**Researcher:** The target is an RNA polymerase ECF-type sigma factor from Cyclobacteriaceae, or possibly one domain of it.

Target sequence: MKNLKDYDRLIKAIAIYNCERSFREFFNIFYPELFETSVYYVKNNLIAEEIVSELFVKLWLKRNSLTEIKNIEAYLFISIKRLSLNYLRQKKTPQLYLNDIDTELCVNLRNPEDQMLSEEELLKIKNAIENLPEKCRLVFLLVKENGLKYKEVASTLDISEKMVEKHISTALKKLRKELSDSSFVKKYSPNIVKVISALSFIFFS

Starting minibinder: SAEEVRRIKRQIRSVKAQMEDNYRRLLRLFREAAQSSGFQGGMAQQIVNDYMARQRELHRELMSLYRQLYNAL

Predicted complex (target, then binder):
């Protein structure tokens, strides 16, 4: 028995013709159930409203790609679960960043159940970053938080790219040393840079 | 000086708070327009464009403050 709802025409109107009325209909069809799902995770009506609204803003911005989603219902519920759990982990309101809008949505779409670090592991990493020398921490966070390339950080801070590389190298060396005895670091030692890079955006305000 | 660093850090927190307020306004306006007849005539895109314009301005201010912080450290 097929359980698919026929949303294809609505999605095509949105994706191909930028039809705002069709997007309004799409929003109103799903908003109540997505809101209830988010409330289940975050236990806060105001935060759930923000999380669902964020999902739909992202969907509008990436509307040209909506026809690539094979099961829109499953995608919506997986996405709201992921956004709600990310809120709980950081205890922060989700934000849109100019350079990360498309990247963040794509990551959420492709690997919704990828392994999450425990709260203990996240706290250890946060503390290690806070123990960095302040200039090193600032440079590290600009690279990781905003996804800026070394040239962009150098321009922002009015320093050389070599100085940016030195700060990052110092930061990574100190992070490896401070985290060296945790089972997390021993398990992921070859990839610690990639793991910390993926997490720094989430943890730093 | 330590006082200068503290002042710059307060300004950074203020700009980040303004960016968060702007984001929450985006979410509210977008939801309200979707729940009314406001999703017509390009209003959805205008709400997003207004958000982006202000966020870019605040982002530039934030980057300037990070430069000041780096130099004060």

**Modeller:** All structures and outcomes here come from computation, not from laboratory measurement.

**Researcher:** What does F to Y at binder position 30 do?

**Modeller:** F30, in helix 1, sits against the target's F23, F56, V57 and W60. Predicted affinity holds steady, so phenylalanine stays. Tyrosine keeps these neighbours except W60, and binder Y70 stops resting against target H167. This hydrophobic patch seems to have no use for the added hydroxyl.

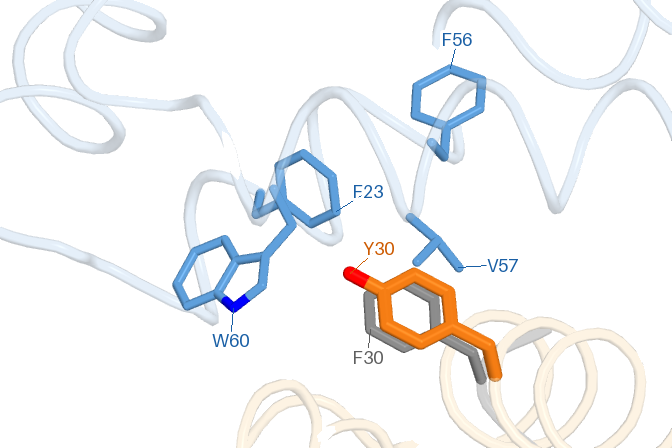
F to Y at position 30, with the old side chain gray, the new one orange, and target F23, F56, V57 and W60 blue. Throughout, dashed lines are the polar contacts of just the one model drawn; only those that persist from model to model count as bonds in the text.

**Researcher:** And G to A at position 41?

**Modeller:** This loop glycine only grazes target E20. Computed binding is about the same, and the mutation is dropped. Alanine is just as peripheral, while binder Y23 loses target P94, Q95 and L96 at no apparent cost.

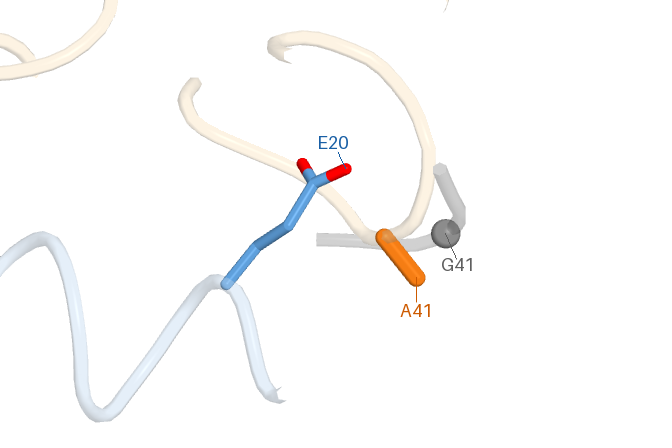
G to A at position 41, beside target E20.

**Researcher:** What about Y to M at position 66?

**Modeller:** Y66, in helix 2, leans on target L138 and L142. The variant is level by the score and is set aside. Methionine holds only L142, and binder Y23 again loses target P94 through L96. An aromatic ring appears optional at 66.

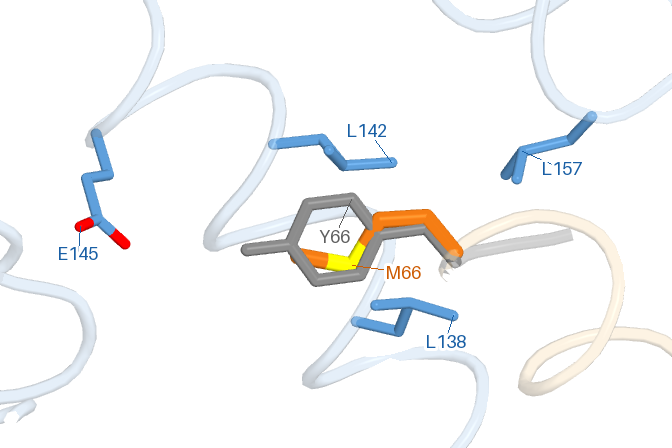
Y to M at position 66, with target L138, L142, E145 and L157.

**Researcher:** How does L to Y at position 27 fare?

**Modeller:** L27, in helix 1, lies against target E50, S53 and E54. Predicted affinity is essentially unchanged, so leucine remains. Tyrosine trades E50 for target V57. Binder R24 loses its salt bridge to E50, and binder R31 and Y51 also give up interactions, so gains and losses may cancel.

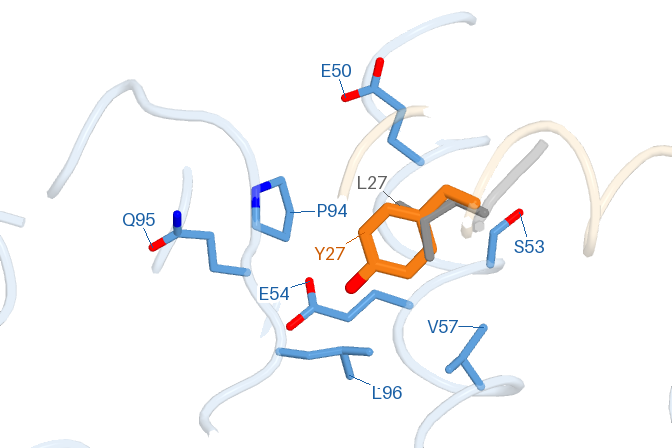
L to Y at position 27, with target E50, S53, E54 and V57.

**Researcher:** And E to D at position 20 of the binder?

**Modeller:** That helix 1 glutamate just brushes target T93 and Q95. The mutation is neutral by the score and is not kept. The shorter aspartate finds no lasting partner, but there was probably little to lose.

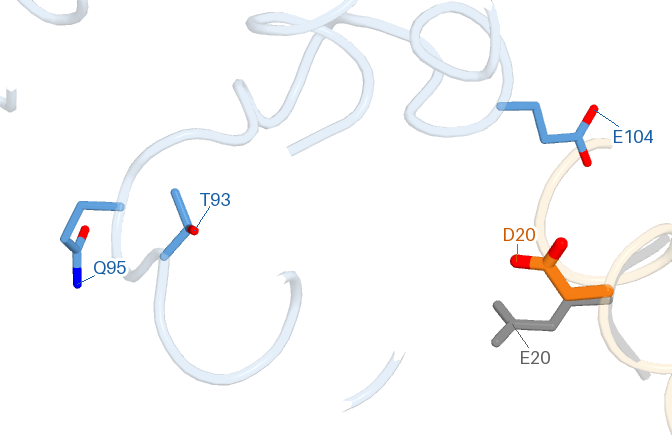
E to D at binder position 20, with target T93, Q95 and E104.

**Researcher:** What happens with H to Y at position 59?

**Modeller:** H59, in helix 2, makes only glancing contact with target N146. The mutation is predicted to stabilize the complex, and this variant becomes the working design. Tyrosine reaches target L98, so its larger ring may cover nonpolar surface that histidine misses.

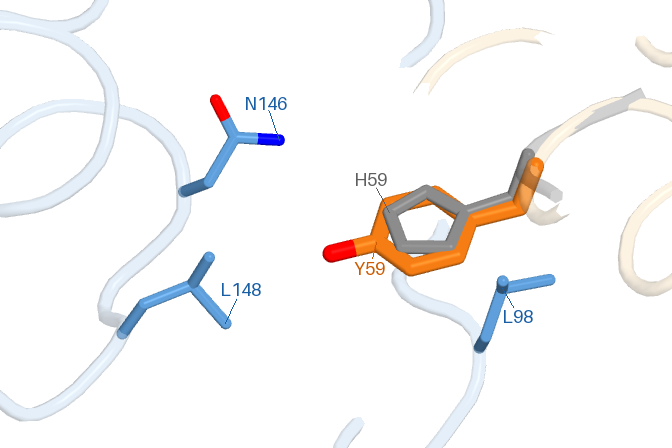
H to Y at position 59, with target L98, N146 and L148.

**Researcher:** On that background, what does K to Q at position 9 do?

**Modeller:** K9, in helix 1, forms a salt bridge with target E134. Computed binding hardly moves, and lysine stays. Glutamine makes no persistent contact, suggesting the bridge contributes little. Binder Y59 also loses target L98, which casts doubt on that contact as the whole explanation for the previous gain.

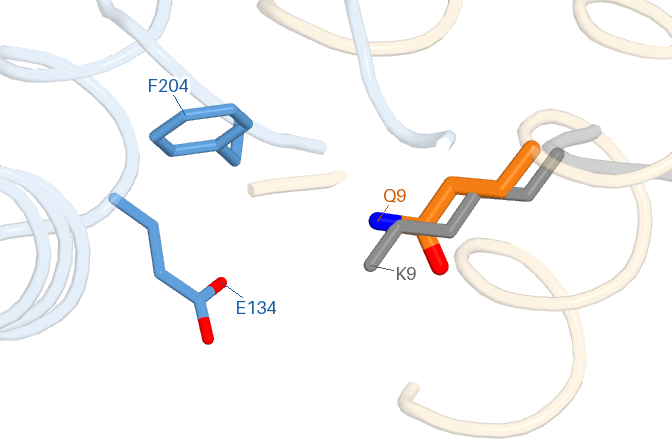
K to Q at position 9, with target E134 and F204.

**Researcher:** And A to L at position 44?

**Modeller:** A44, near the start of helix 2, touches target E20 and W60, and its backbone hydrogen-bonds to E20. Predicted affinity rises, so L44 joins Y59 in the working design. Leucine preserves the E20 interactions and exchanges W60 for target F23, plausibly filling that hydrophobic patch better. Its surroundings shift too: binder Q35 gains target F27, while binder L26, F39 and Y51 lose some packing.

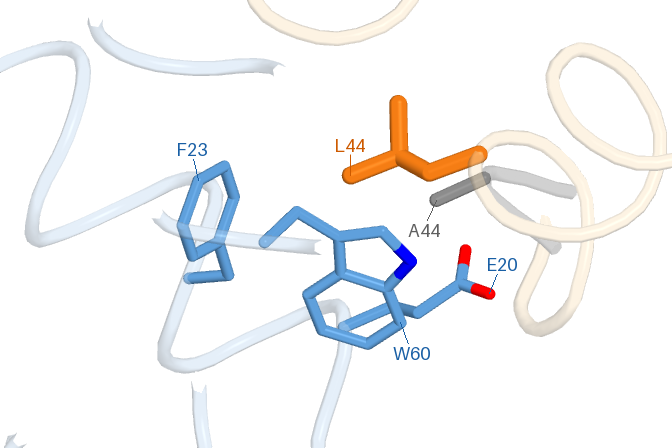
A to L at position 44, with target E20, F23 and W60.

**Researcher:** What about A to L at position 34?

**Modeller:** A34, late in helix 1, touches target F27 and makes backbone hydrogen bonds to target R24 and N28. Computed binding goes up, and the working design takes on L34. The N28 bond goes, but the R24 bond survives, and leucine nestles against target F23, R24 and F27. Burying more nonpolar surface is a likely reason. Binder L26 and L27 also pick up target V57, while binder R31 leaves target F27 and Y31 and hydrogen-bonds to S53.

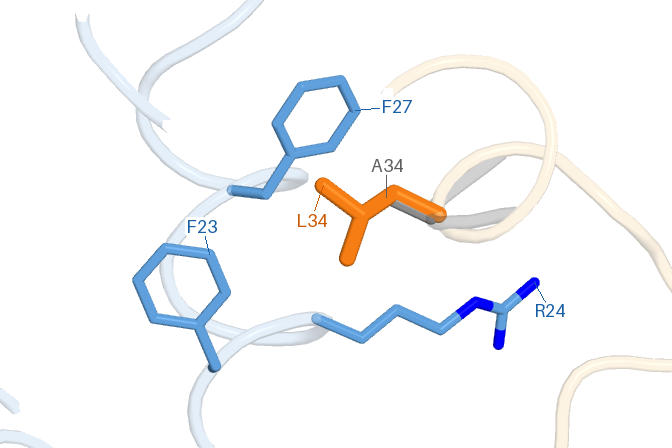
A to L at position 34, with target F23, R24 and F27.

**Researcher:** How does Y to F at position 23 fare?

**Modeller:** Binder Y23, in helix 1, rests against target E54 and hydrogen-bonds to it. The variant ties with the working design by the score, so tyrosine is retained. Phenylalanine keeps the packing without the bond, implying that the hydroxyl adds little.

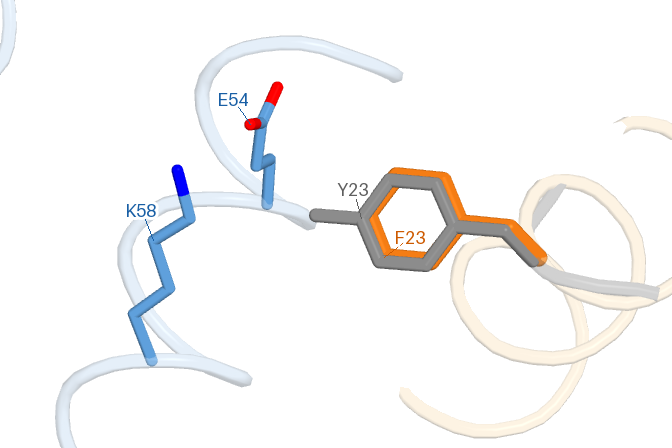
Y to F at binder position 23, with target E54 and K58.

**Researcher:** And L to P at position 44?

**Modeller:** L44 contacts target E20 and F23, with its backbone bonded to E20. The mutation is predicted to destabilize the complex, so leucine stays. Proline touches target E20 and W60, as alanine did, but loses F23 and the hydrogen bond. It lacks the backbone NH that both alanine and leucine can offer a glutamate, which probably contributes alongside the lost packing. Contacts along helix 1 and the loop also rearrange.

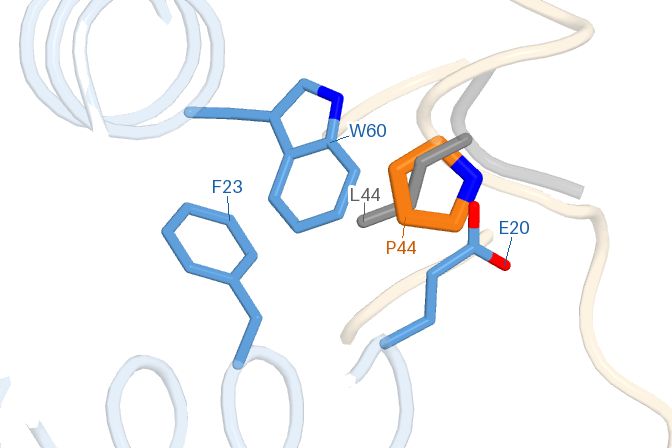
L to P at position 44, with target E20, F23 and W60.

**Researcher:** What does M to H at position 63 do?

**Modeller:** M63, in helix 2, lies against target T156. Predicted affinity stays about level, and methionine remains. Histidine adds a hydrogen bond to T156 and reaches target L148, and binder Y66 gains target F204. However, binder R24 loses its salt bridge to target E50, perhaps offsetting those additions.

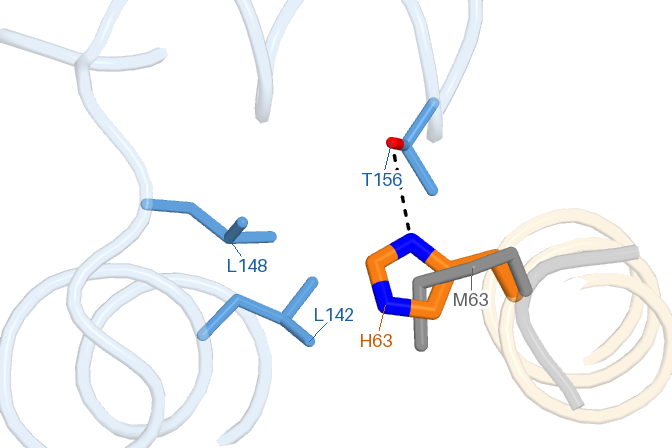
M to H at position 63, with target L142, L148 and T156.

**Researcher:** What about Y to M at position 70?

**Modeller:** Y70, late in helix 2, is surrounded by target K135, L138, V139, L157, I159 and H167, and hydrogen-bonds to H167. Computed binding shows no real change, so the mutation is not adopted. Methionine gives up V139 and H167 but retains the rest, suggesting that hydrophobic filling of this site is enough.

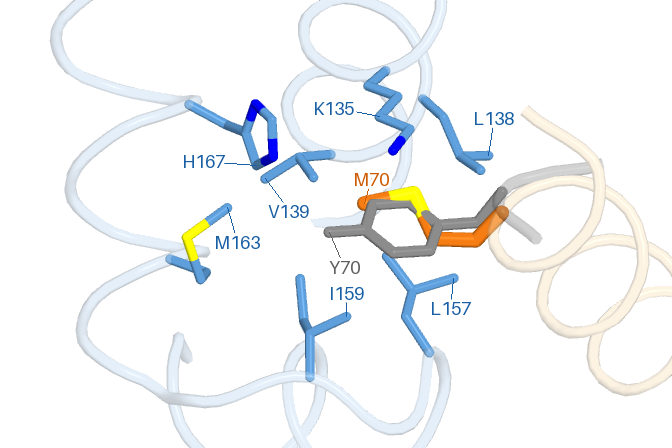
Y to M at position 70, with target K135, L138, V139, L157, I159 and H167.

**Researcher:** And L to V at position 26?

**Modeller:** L26, in helix 1, meets target V57. The variant is equivalent by the score, leaving the working design as it is. The shorter valine scarcely reaches V57, so this contact seems dispensable.

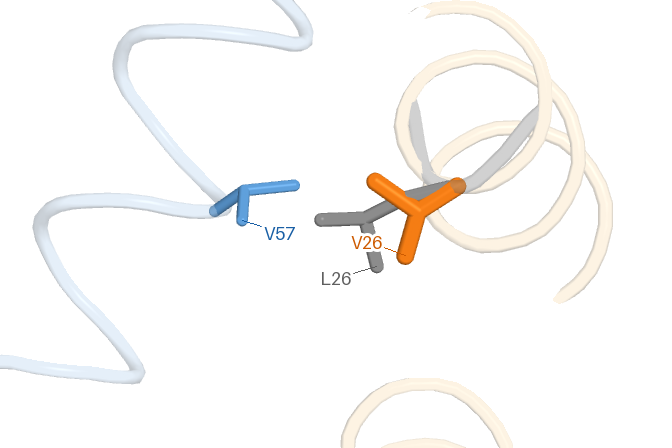
L to V at position 26, beside target V57.

**Researcher:** What happens with Q to L at position 35?

**Modeller:** Q35, at the end of helix 1, touches target F27. Predicted affinity is much the same, and glutamine stays. Leucine also meets F27, apparently gaining little from being more hydrophobic. Elsewhere, binder R67 gains target D158, and binder R31 loses its bond to target S53.

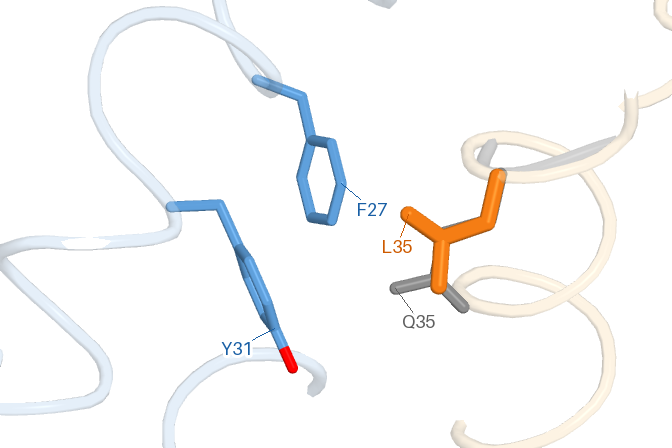
Q to L at position 35, with target F27 and Y31.

**Researcher:** How does L to F at position 27 fare?

**Modeller:** Binder L27 now fits among target E50, S53, E54 and V57. Predicted affinity falls, so leucine is kept. Phenylalanine loses S53, and binder Y23 loses both its packing and its hydrogen bond with target E54. The ring may displace that neighbour. Bulk alone is not a sufficient explanation, since tyrosine was tolerated here, although in an earlier working design.

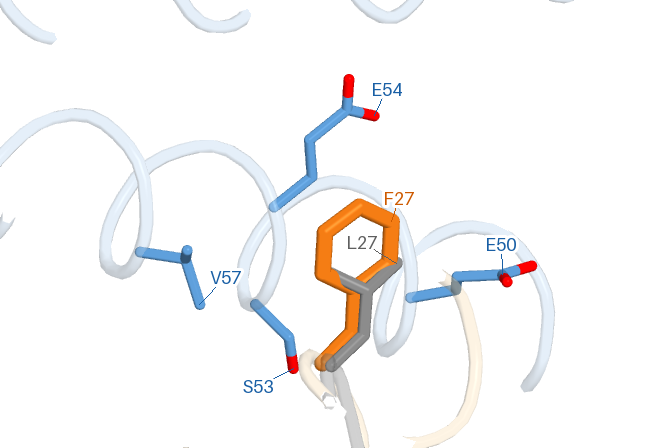
L to F at binder position 27, with target E50, S53, E54 and V57.

**Researcher:** Which design comes out best overall?

**Modeller:** The one combining H to Y at position 59, A to L at position 44 and A to L at position 34. It is far superior to the start by the score, and its interface is predicted with confidence.

Final sequence: SAEEVRRIKRQIRSVKAQMEDNYRRLLRLFREALQSSGFQGGMLQQIVNDYMARQRELYRELMSLYRQLYNAL

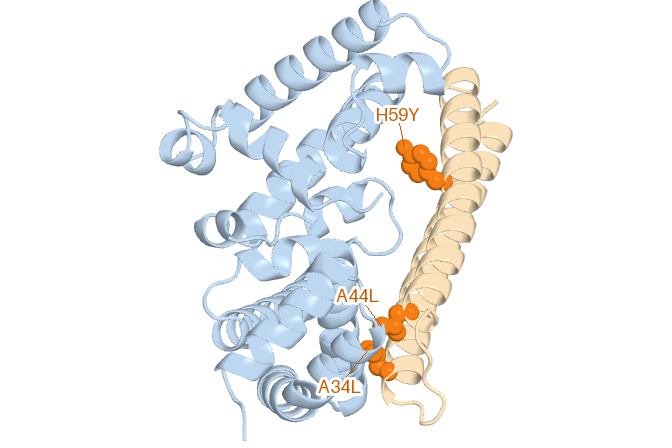
The whole final complex, with the target pale blue, the binder pale orange and the side chains that differ from the start as orange spheres.

**Researcher:** So what does this target want from a binder?

**Modeller:** The predictions favor hydrophobic coverage around target F23, F27, F56, V57 and W60. Binder F30 sits in that patch, and leucine does better than alanine at both 34 and 44, each reaching target F23. Nearby, the binder's backbone hydrogen-bonds to target R24 from positions 34 and 36, and to target E20 from 42 through 45. Binder Y23 and L27 cover target E54, with either tyrosine or phenylalanine acceptable at 23.

A second patch, around target L138, L142, L157 and I159, receives binder Y66, L69 and Y70, where methionine can replace either tyrosine individually. Tyrosine is favored over histidine at 59, though it has no steady contact in the final model to explain why.

The predictions argue against proline at 44, where the backbone donates a hydrogen bond, and phenylalanine at 27. Individual polar contacts from the side chains at 9, 23, 63 and 70 appear to make little difference to computed binding.